The site on this immunity MXAN-0049 protein domain-containing protein from Paenibacillus poses a problem of mixed chemistry. Aromatic and aliphatic side chains lie among charged ones, many of them on loops, so a binder must cover nonpolar surface without stranding the polar groups beside it. The binder here is a helical minibinder of 94 residues. All structures, and all effects of edits on binding, are computational predictions rather than measurements.

Target sequence: MKVWKWGYESDKYDSFTFPNRDAVSQYLDPYFNGTVIGEKWGVVPFETYRSRKRCDCTGIGSHIPIFGERTVEVLAPYLNSNVELLPLQHPSKRFYAVNVIRLIDALDYENSEVEYVEGHPGFVRDVHRFAFKLDVIQESPIFMIPEYKSLRIFVTDTFKEAVEANGLKGFTFELLWDSEMNNDAEADLEWQYQEALAAVERNKGEEFSFDEAIKRMEAGESLASGQWRLQQAPDGTIRLGNLQADGSYNWIQPIFYPPVLLDLKWHVVNSLPVK

Starting binder sequence: NEYIDEQYKKIKKEFRDLFYKLIENINDDDDGFFKDEEEAEDLVELWEELFEMAKELLEEMLDNDEDEEKIEEIFFLYKKIQEMKEVIKKLFEQ

The predicted pose of the binder on its target:
């Protein structure tokens, strides 16, 4: 499933104007935030200013779609209870300001790259890479999320495909997320490696020199320092382990100890299986 | 707080005035969005100034533990201004 940022093409198609600034201030500025407007909606004059190519969609800012009559008819199954259609007063054509009222907690924070306002984790400043909760968005072809309330309209494949299949003009779609292509196996392994290193650090006890580590290993203990492990195999031989990306260790029987080990601080850990 | 309310109203008014100026430029321009490069640069600067005003107000309200409902209103206005800056920046890349 894919999620797209809705948009509109502003320079190829008919241009529009709002001849009554007071109506804009009264009916547009305070609303379109996920709440129902209903009977509070009034008369908002809307005019074609310059004729170019005919469009089926335009908009106000990033969060108020304006649909023509054909768009409303064709997209009705997807609009339904997700939006409120608010008539604009146009001399010759039927246009609707679209109030998206489907406001859902769809952002997947675990898999998104989210920037917060410093010191205020309740306020999302930006989302640099989006991920969405599939179970939340399955039945929501058009929606908003709280983090971008009154800022962005999100649509699914179902909505975008309906627009394209019917040849509706004026829409743009920016891909934000693909549930089937969002994993980088190499990035996942690097994250796992860093988490494994952090786990070793969180669980360490008393630290001591390499010389002491060798004495303890000869006494049957297993030792670690960052990515490195030292322990004896069942045959009494020394095994040096190097942490791998999957959290396992690559074990060798050292001919000599690498000089880097001599300057490290070592601690006791639970033994791992080794041959 | 009377200062915060006055600044909020000022920022809302300036946002509306700049938004209408943007619409008028789009409607009046026969060859695209802007009449010349100097006019385009002036508009970008005005939006950047508005953004800084909104950012400063938001930070002040957060530091003073203002009512969370008021903070939310300023926060979304600040983000709207940020979105408009990005729209205008894209238009210059044309």
């Amino acid at each position: 499933m894919k999620v797209w940022k809705w948009g509109y093409e502003s320079d190829k198609y008919d241009s529009f104007t709002f001849p009554n600034r007071d109506a804009v201030s009264q009916y547009l500025d305070p609303y379109f935030n996920g709440t129902v407007i209903g009977e509070k909606w009034g008369v908002v004059p809307f005019e074609t200013y310059r004729s170019r190519k005919r469009c089926d969609c335009t908009g106000i800012g990033s969060h108020i779609p304006i649909f023509g009559e054909r768009t409303v008819e064709v997209l009705a199954p997807y609009l339904n209870s997700n939006v409120e259609l608010l008539p604009l007063q146009h001399p010759s054509k039927r246009f609707y300001a679209v109030n998206v009222i489907r406001l859902i907690d769809a952002l997947d924070y675990e898999n998104s790259e989210v920037e917060y306002v410093e010191g205020h984790p309740g306020f999302v400043r930006d989302v640099h890479r989006f991920a969405f909760k599939l179970d939340v968005i399955q039945e929501s072809p058009i929606f908003m999320i709280p983090e971008y309330k009154s800022l962005r309209i999100f649509v699914t494949d179902t909505f975008k495909e309906a627009v394209e299949a019917n040849g509706l003009k004026g829409f743009t779609f920016e891909l934000l997320w693909d549930s089937e292509m969002n994993n980088d196996a190499e990035a996942d392994l690097e994250w796992q490696y860093q988490e494994a290193l952090a786990a070793v650090e969180r669980n360490k006890g008393e630290e001591f020199s390499f010389d002491e580590a060798i004495k303890r290993m000869e006494a049957g203990e297993s030792l670690a320092s960052g990515q490195w492990r030292l322990q004896q195999a069942p045959d009494g031989t020394i095994r040096l382990g190097n942490l791998q990306a999957d959290g396992s260790y690559n074990w060798i029987q050292p001919i000599f100890y690498p000089p880097v080990l001599l300057d490290l601080k070592w601690h006791v850990v639970n033994s791992l299986p080794v041959k | 707080n009377e200062y915060i309310d006055e600044q909020y109203k000022k920022i809302k008014k300036e946002f509306r005035d700049l938004f209408y100026k943007l619409i008028e430029n789009i409607n009046d321009d026969d060859d695209g969005f802007f009449k010349d490069e100097e006019e385009a640069e002036d508009l970008v600067e005005l939006w950047e100034e508005l953004f800084e005003m909104a950012k400063e107000l938001l930070e002040e309200m957060l530091d003073n533990d203002e009512d969370e409902e008021k903070i939310e209103e300023i926060f979304f206005l600040y983000k709207k201004i940020q979105e408009m800056k990005e729209v205008i920046k894209k238009l210059f890349e044309q």

In the starting model, binder helix 1 and the following loop meet target Arg21, Tyr49, Arg50 and Ile60. Helix 3 runs along the target's loops around Phe123 and Leu151, with Leu62 of helix 2 alongside. Edits always refer to the binder, and each design is made from and compared with the reference, the best design up to that point.

K80F, in helix 3, makes little difference to the calculation. Binder Lys80 lies against target Ser150 and Leu151, whereas the phenylalanine keeps only Leu151. The pose shifts: binder Tyr78 gains a hydrogen bond to target Arg125, while binder Glu72 loses its salt bridge to target Lys149. These changes may offset one another, and the starting design remains the reference.

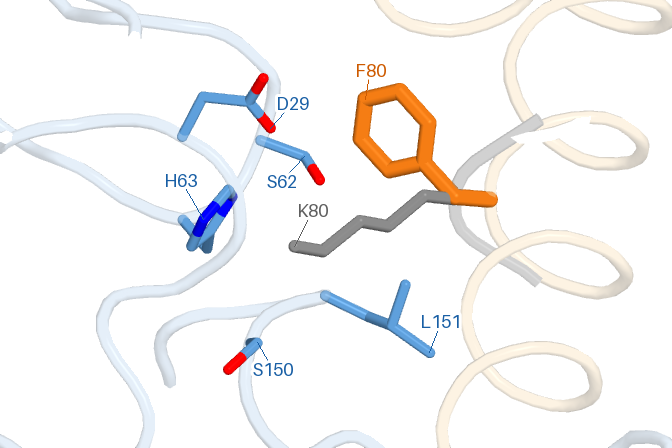
K80F near target Ser150 and Leu151, with the old side chain in gray, the new one in orange and target residues in blue. Here and below, any dashes link polar atoms that lie close in one sampled model; the discussion ignores those that don't recur across predictions.

N27M, in helix 1, is disfavored by the calculation. Binder Asn27 rests on target Tyr49 and hydrogen-bonds to it through the backbone. Methionine is longer and lacks the polar amide, which may suit this spot poorly, but the variant cannot be placed reliably enough to show a cause.

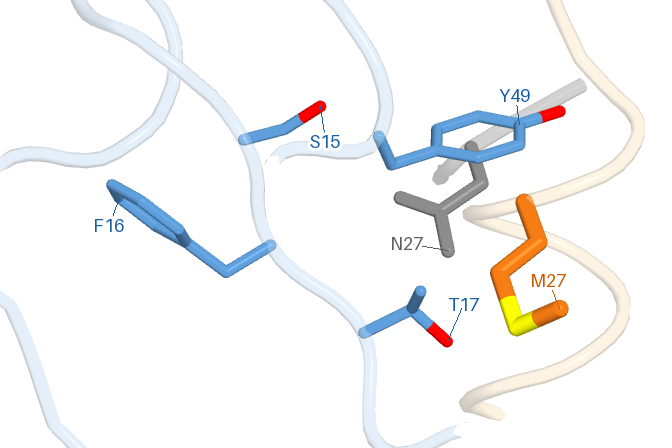
N27M beside target Phe16, Thr17 and Tyr49.

The calculation strongly disfavors F19Y/K79N. In the reference, Phe19 of helix 1 touches target Ile60, and Lys79 of helix 3 reaches past target Tyr148 and Leu151 to hydrogen-bond with the backbone of Val124 and Glu147. A short, neutral asparagine would struggle to span that distance. However, the variant has no dependable pose, and this design cannot separate the two edits.

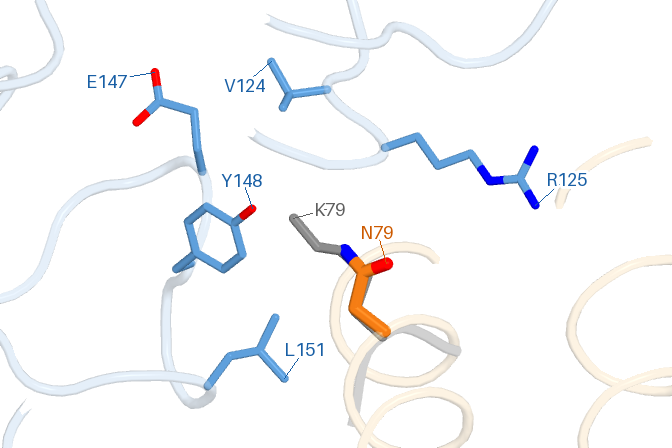
K79N with target Val124, Glu147, Tyr148 and Leu151.

Y20D/F76M is disfavored, and both edits remove an aromatic ring. Binder Tyr20, in helix 1, lies against target Arg21 and hydrogen-bonds to its backbone, while Phe76, in helix 3, covers target Glu147, Lys149 and Leu151. A small acid and a flexible thioether plausibly cover these surfaces less well, although the variant's placement is too uncertain to tell.

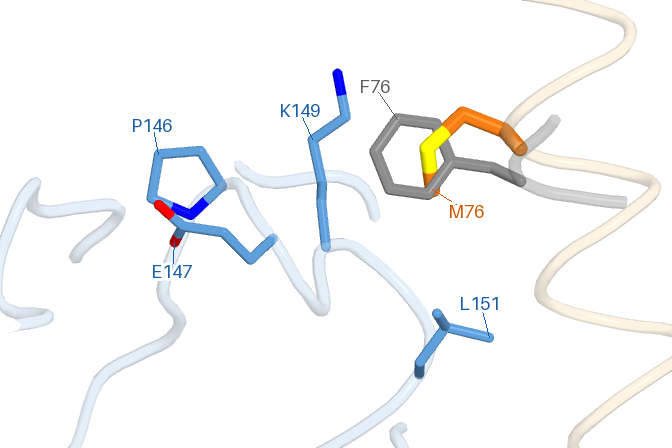
F76M among target Glu147, Lys149 and Leu151.

For N27F/L62H, the result is strongly disfavored. A bulky ring replaces binder Asn27 beside target Tyr49, and a polar imidazole replaces binder Leu62, which sits against target His120 and Phe123. No trustworthy pose emerges, and either edit could be responsible. Both large nonpolar replacements of Asn27 have nevertheless appeared in disfavored designs.

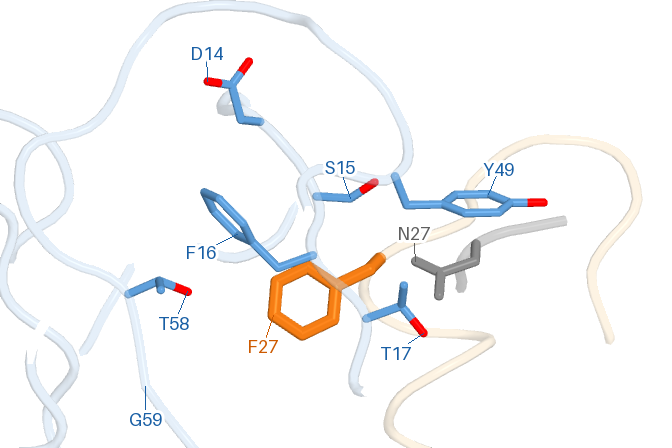
N27F, laid onto the earlier design's pose, near target Phe16, Thr17 and Tyr49.

Y20W is favored by the calculation. Where binder Tyr20 engages only target Arg21, the tryptophan spreads over Phe18, Arg21 and Val24, and trades the backbone hydrogen bond for one to target Ser25. The indole offers a broader nonpolar face while retaining a hydrogen-bond donor, which probably explains the gain. Nearby, binder Lys12 forms a salt bridge with target Asp29, and binder Asn27 bonds to the backbone of target Phe16. This design becomes the reference.

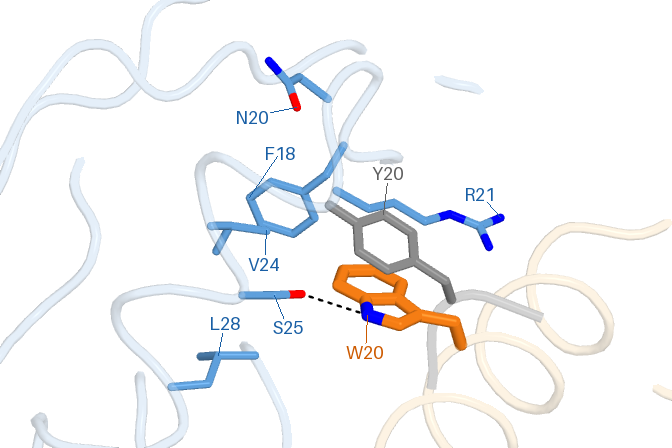
Y20W with target Phe18, Arg21, Val24 and Ser25.

F19Q/E83K is strongly disfavored. Binder Phe19, now against target Ile60 and Gly61, gives way to a glutamine with no stable contact. In helix 3, Glu83 loses its salt bridge to target Arg152, and the incoming lysine sits near two positive target residues, Lys5 and Arg152. The pose shifts, and binder Trp20 loses its hydrogen bond. Charge repulsion is a likely contributor, though neither edit is isolated.

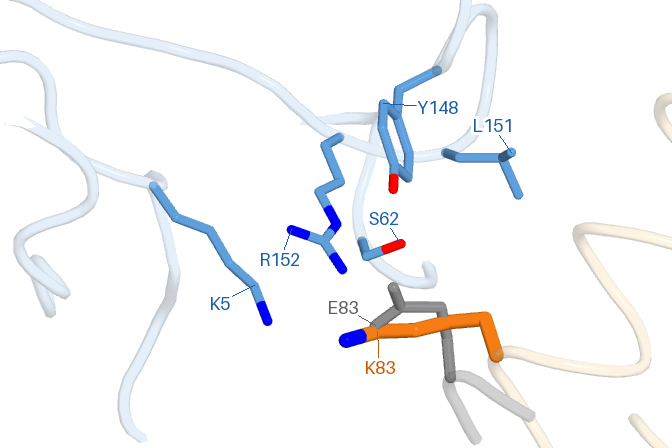
E83K near target Lys5 and Arg152.

The calculation is essentially indifferent to F19M. The methionine does not maintain the ring's contacts with target Ile60 and Gly61, and the hydrogen bond from binder Trp20 disappears. Binder Arg16 takes over from Lys12 in pairing with target Asp29. Losing the phenyl contacts thus appears tolerable, which points toward charge reversal in the preceding design without proving it. The edit is not retained.

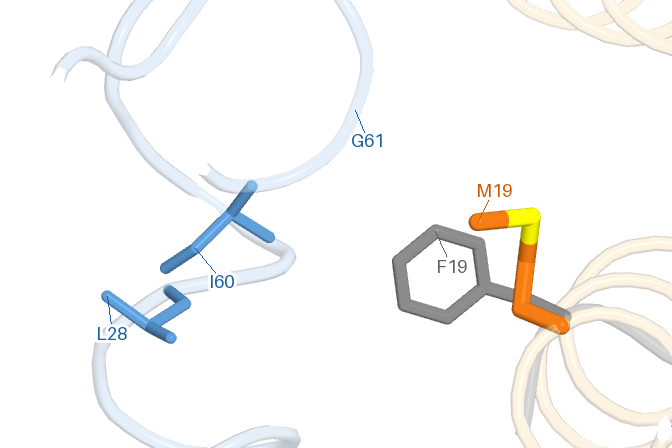
F19M beside target Leu28, Ile60 and Gly61.

K80L likewise leaves the outcome about level and is set aside. Like phenylalanine, leucine keeps target Leu151 and gives up Ser150, while binder Phe76 moves from target Lys149 to Ser150. The lysine's own methylene groups may already supply the nonpolar contact that is useful here.

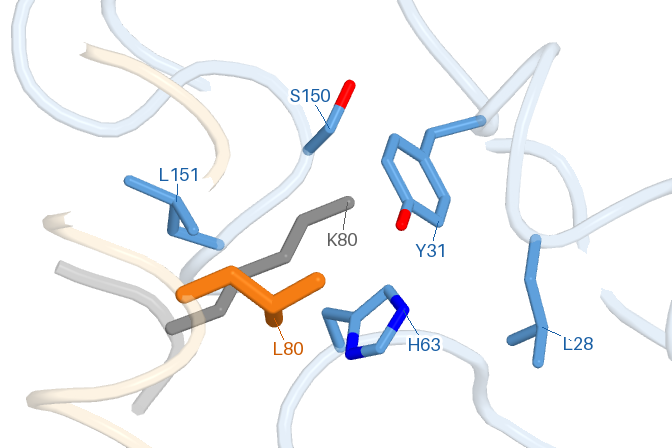
K80L with target Ser150 and Leu151.

E93M, near the end of helix 3, is neither favored nor disfavored. Binder Glu93 has no persistent partner, whereas methionine reaches target Trp228, Ile252 and Pro258. The pairing looks chemically sensible, and the contacts do not explain the lack of benefit. The reference is unchanged.

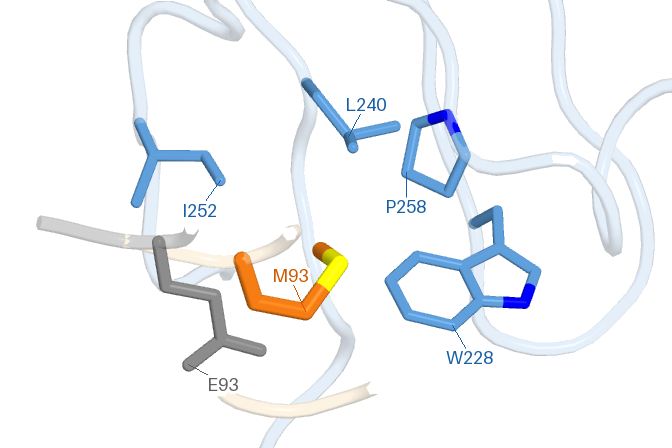
E93M among target Trp228, Ile252 and Pro258.

With F75Y/K80E, both in helix 3, the design is disfavored. Binder Tyr75 preserves the ring's contacts with target Phe123 and Val124 and adds a hydrogen bond to the Val124 backbone, while Glu80 keeps Leu151 but loses Ser150. In helix 1, binder Phe19 loses target Ile60, and the Trp20 hydrogen bond breaks. The penalty could reflect the cost of burying a hydroxyl or the new negative charge, and the two cannot be distinguished.

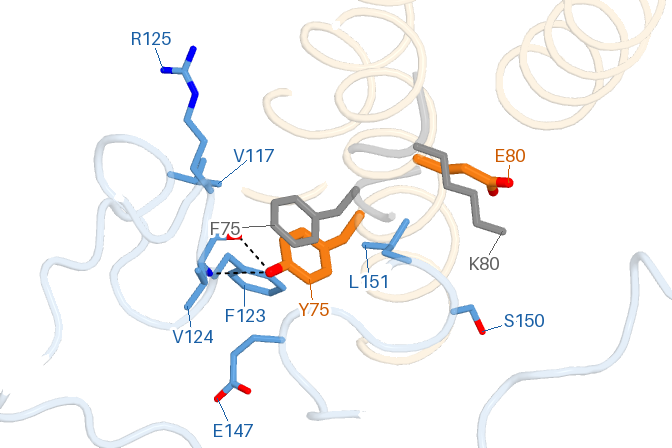
F75Y/K80E with target Phe123, Val124, Ser150 and Leu151.

The calculation favors E24D/K89Y. In helix 1, the shorter Asp24 preserves the salt bridge to target Arg21 but gives up the glutamate's packing against it. In helix 3, Lys89 has no lasting contact, whereas tyrosine lies on target Pro258 and Pro259, whose rings are good partners for an aromatic face. Helix 2 also engages, with binder Ala40 and Glu41 meeting target Phe256 and binder Val44 meeting Pro259. The broader interface may account for the gain, but neither edit is tested alone. Both pass into the new reference.

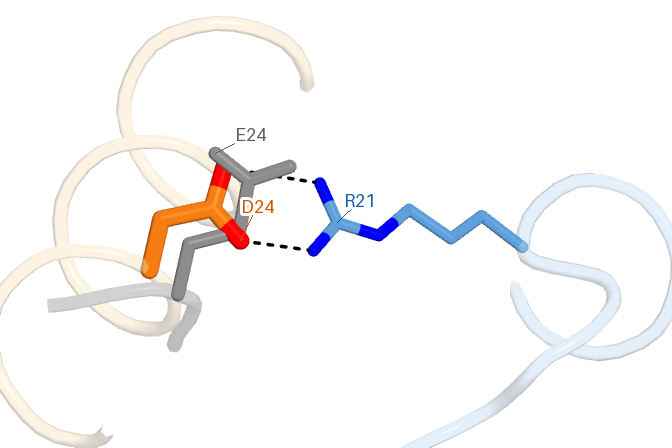
E24D next to target Arg21.

A40G/K80I has no clear net effect. Glycine removes the methyl group with which binder Ala40 touches target Phe256, and neighboring helix 2 contacts with target Ile255, Phe256 and Pro259 are also lost. Meanwhile, Ile80 exchanges target Ser150 for Asp29 and Pro30 while keeping Leu151, and binder Phe15 and Arg16 gain contacts. Gains and losses may cancel, and neither edit is kept.

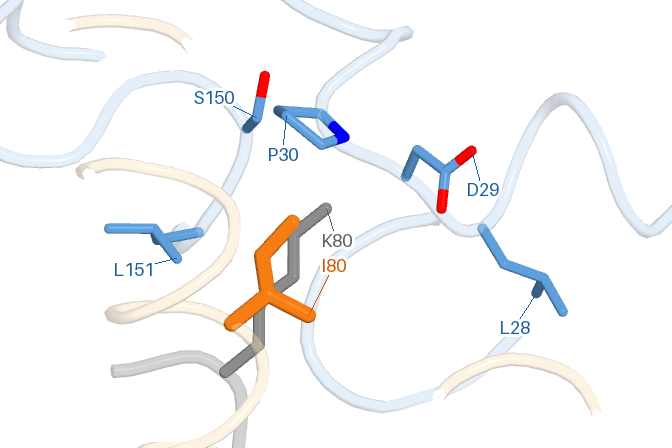
K80I with target Asp29, Pro30, Ser150 and Leu151.

F19Y, now on its own, is favored by the calculation. Binder Phe19 touches target Ile60 and Gly61; the tyrosine keeps Ile60, adds Leu28 and hydrogen-bonds to the Gly61 backbone. Binder Arg16 also bonds to the backbone of target Ser25, although binder Lys79 loses its bonds to target Val124 and Glu147. A ring that positions a hydroxyl seems to offer what methionine and glutamine do not. The result casts suspicion on K79N in the earlier pair, though the background differs. The edit is retained.

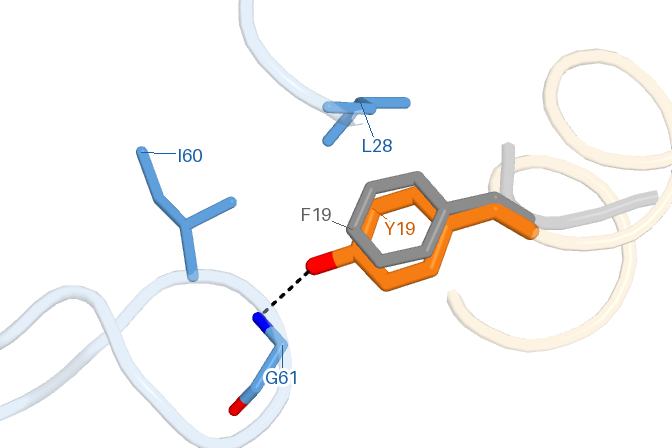
F19Y with target Leu28, Ile60 and Gly61.

This design, carrying F19Y/Y20W/E24D/K89Y, is the best overall. The calculation favors it strongly over the start, and its interface is predicted with confidence.

Final binder sequence: NEYIDEQYKKIKKEFRDLYWKLIDNINDDDDGFFKDEEEAEDLVELWEELFEMAKELLEEMLDNDEDEEKIEEIFFLYKKIQEMKEVIYKLFEQ

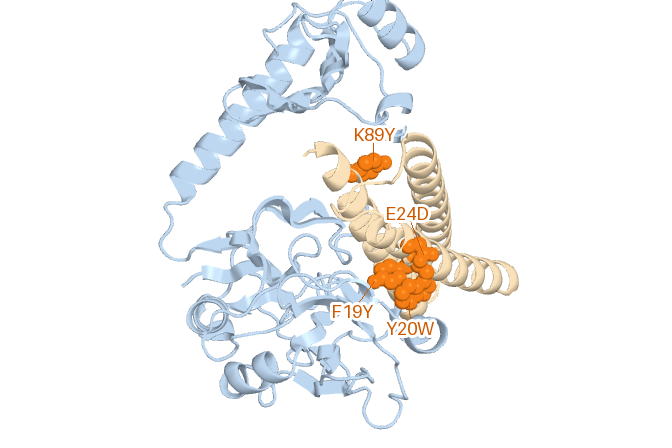
The whole final complex, with the target in pale blue, the binder in pale orange and the side chains that differ from the start as orange spheres.

For this target, the predictions favor aromatic side chains bearing hydrogen-bond donors on binder helix 1: tryptophan at position 20, against target Phe18, Arg21, Val24 and Ser25, and tyrosine at 19, against Leu28, Ile60 and Gly61. The best model places acids at binder positions 24, 30, 72 and 83, opposite target Arg21, Arg50, Lys149 and Arg152. It keeps binder Leu62, Ile71, Phe75 and Phe76 against the target's loops, and the long Lys79 bonded to the backbone of target Arg125. Binder Tyr89, favored together with Asp24, joins helix 2 in covering the target surface around Phe256 and Pro258.

Nonpolar replacements at binder positions 80 and 93 bring no predicted advantage, and the predictions argue against large nonpolar residues at 27. On the weaker evidence of paired edits, they also discourage a positive charge at 83, a shortened Lys79, loss of the rings at 20 and 76, and more polar or acidic replacements at 62, 75 and 80.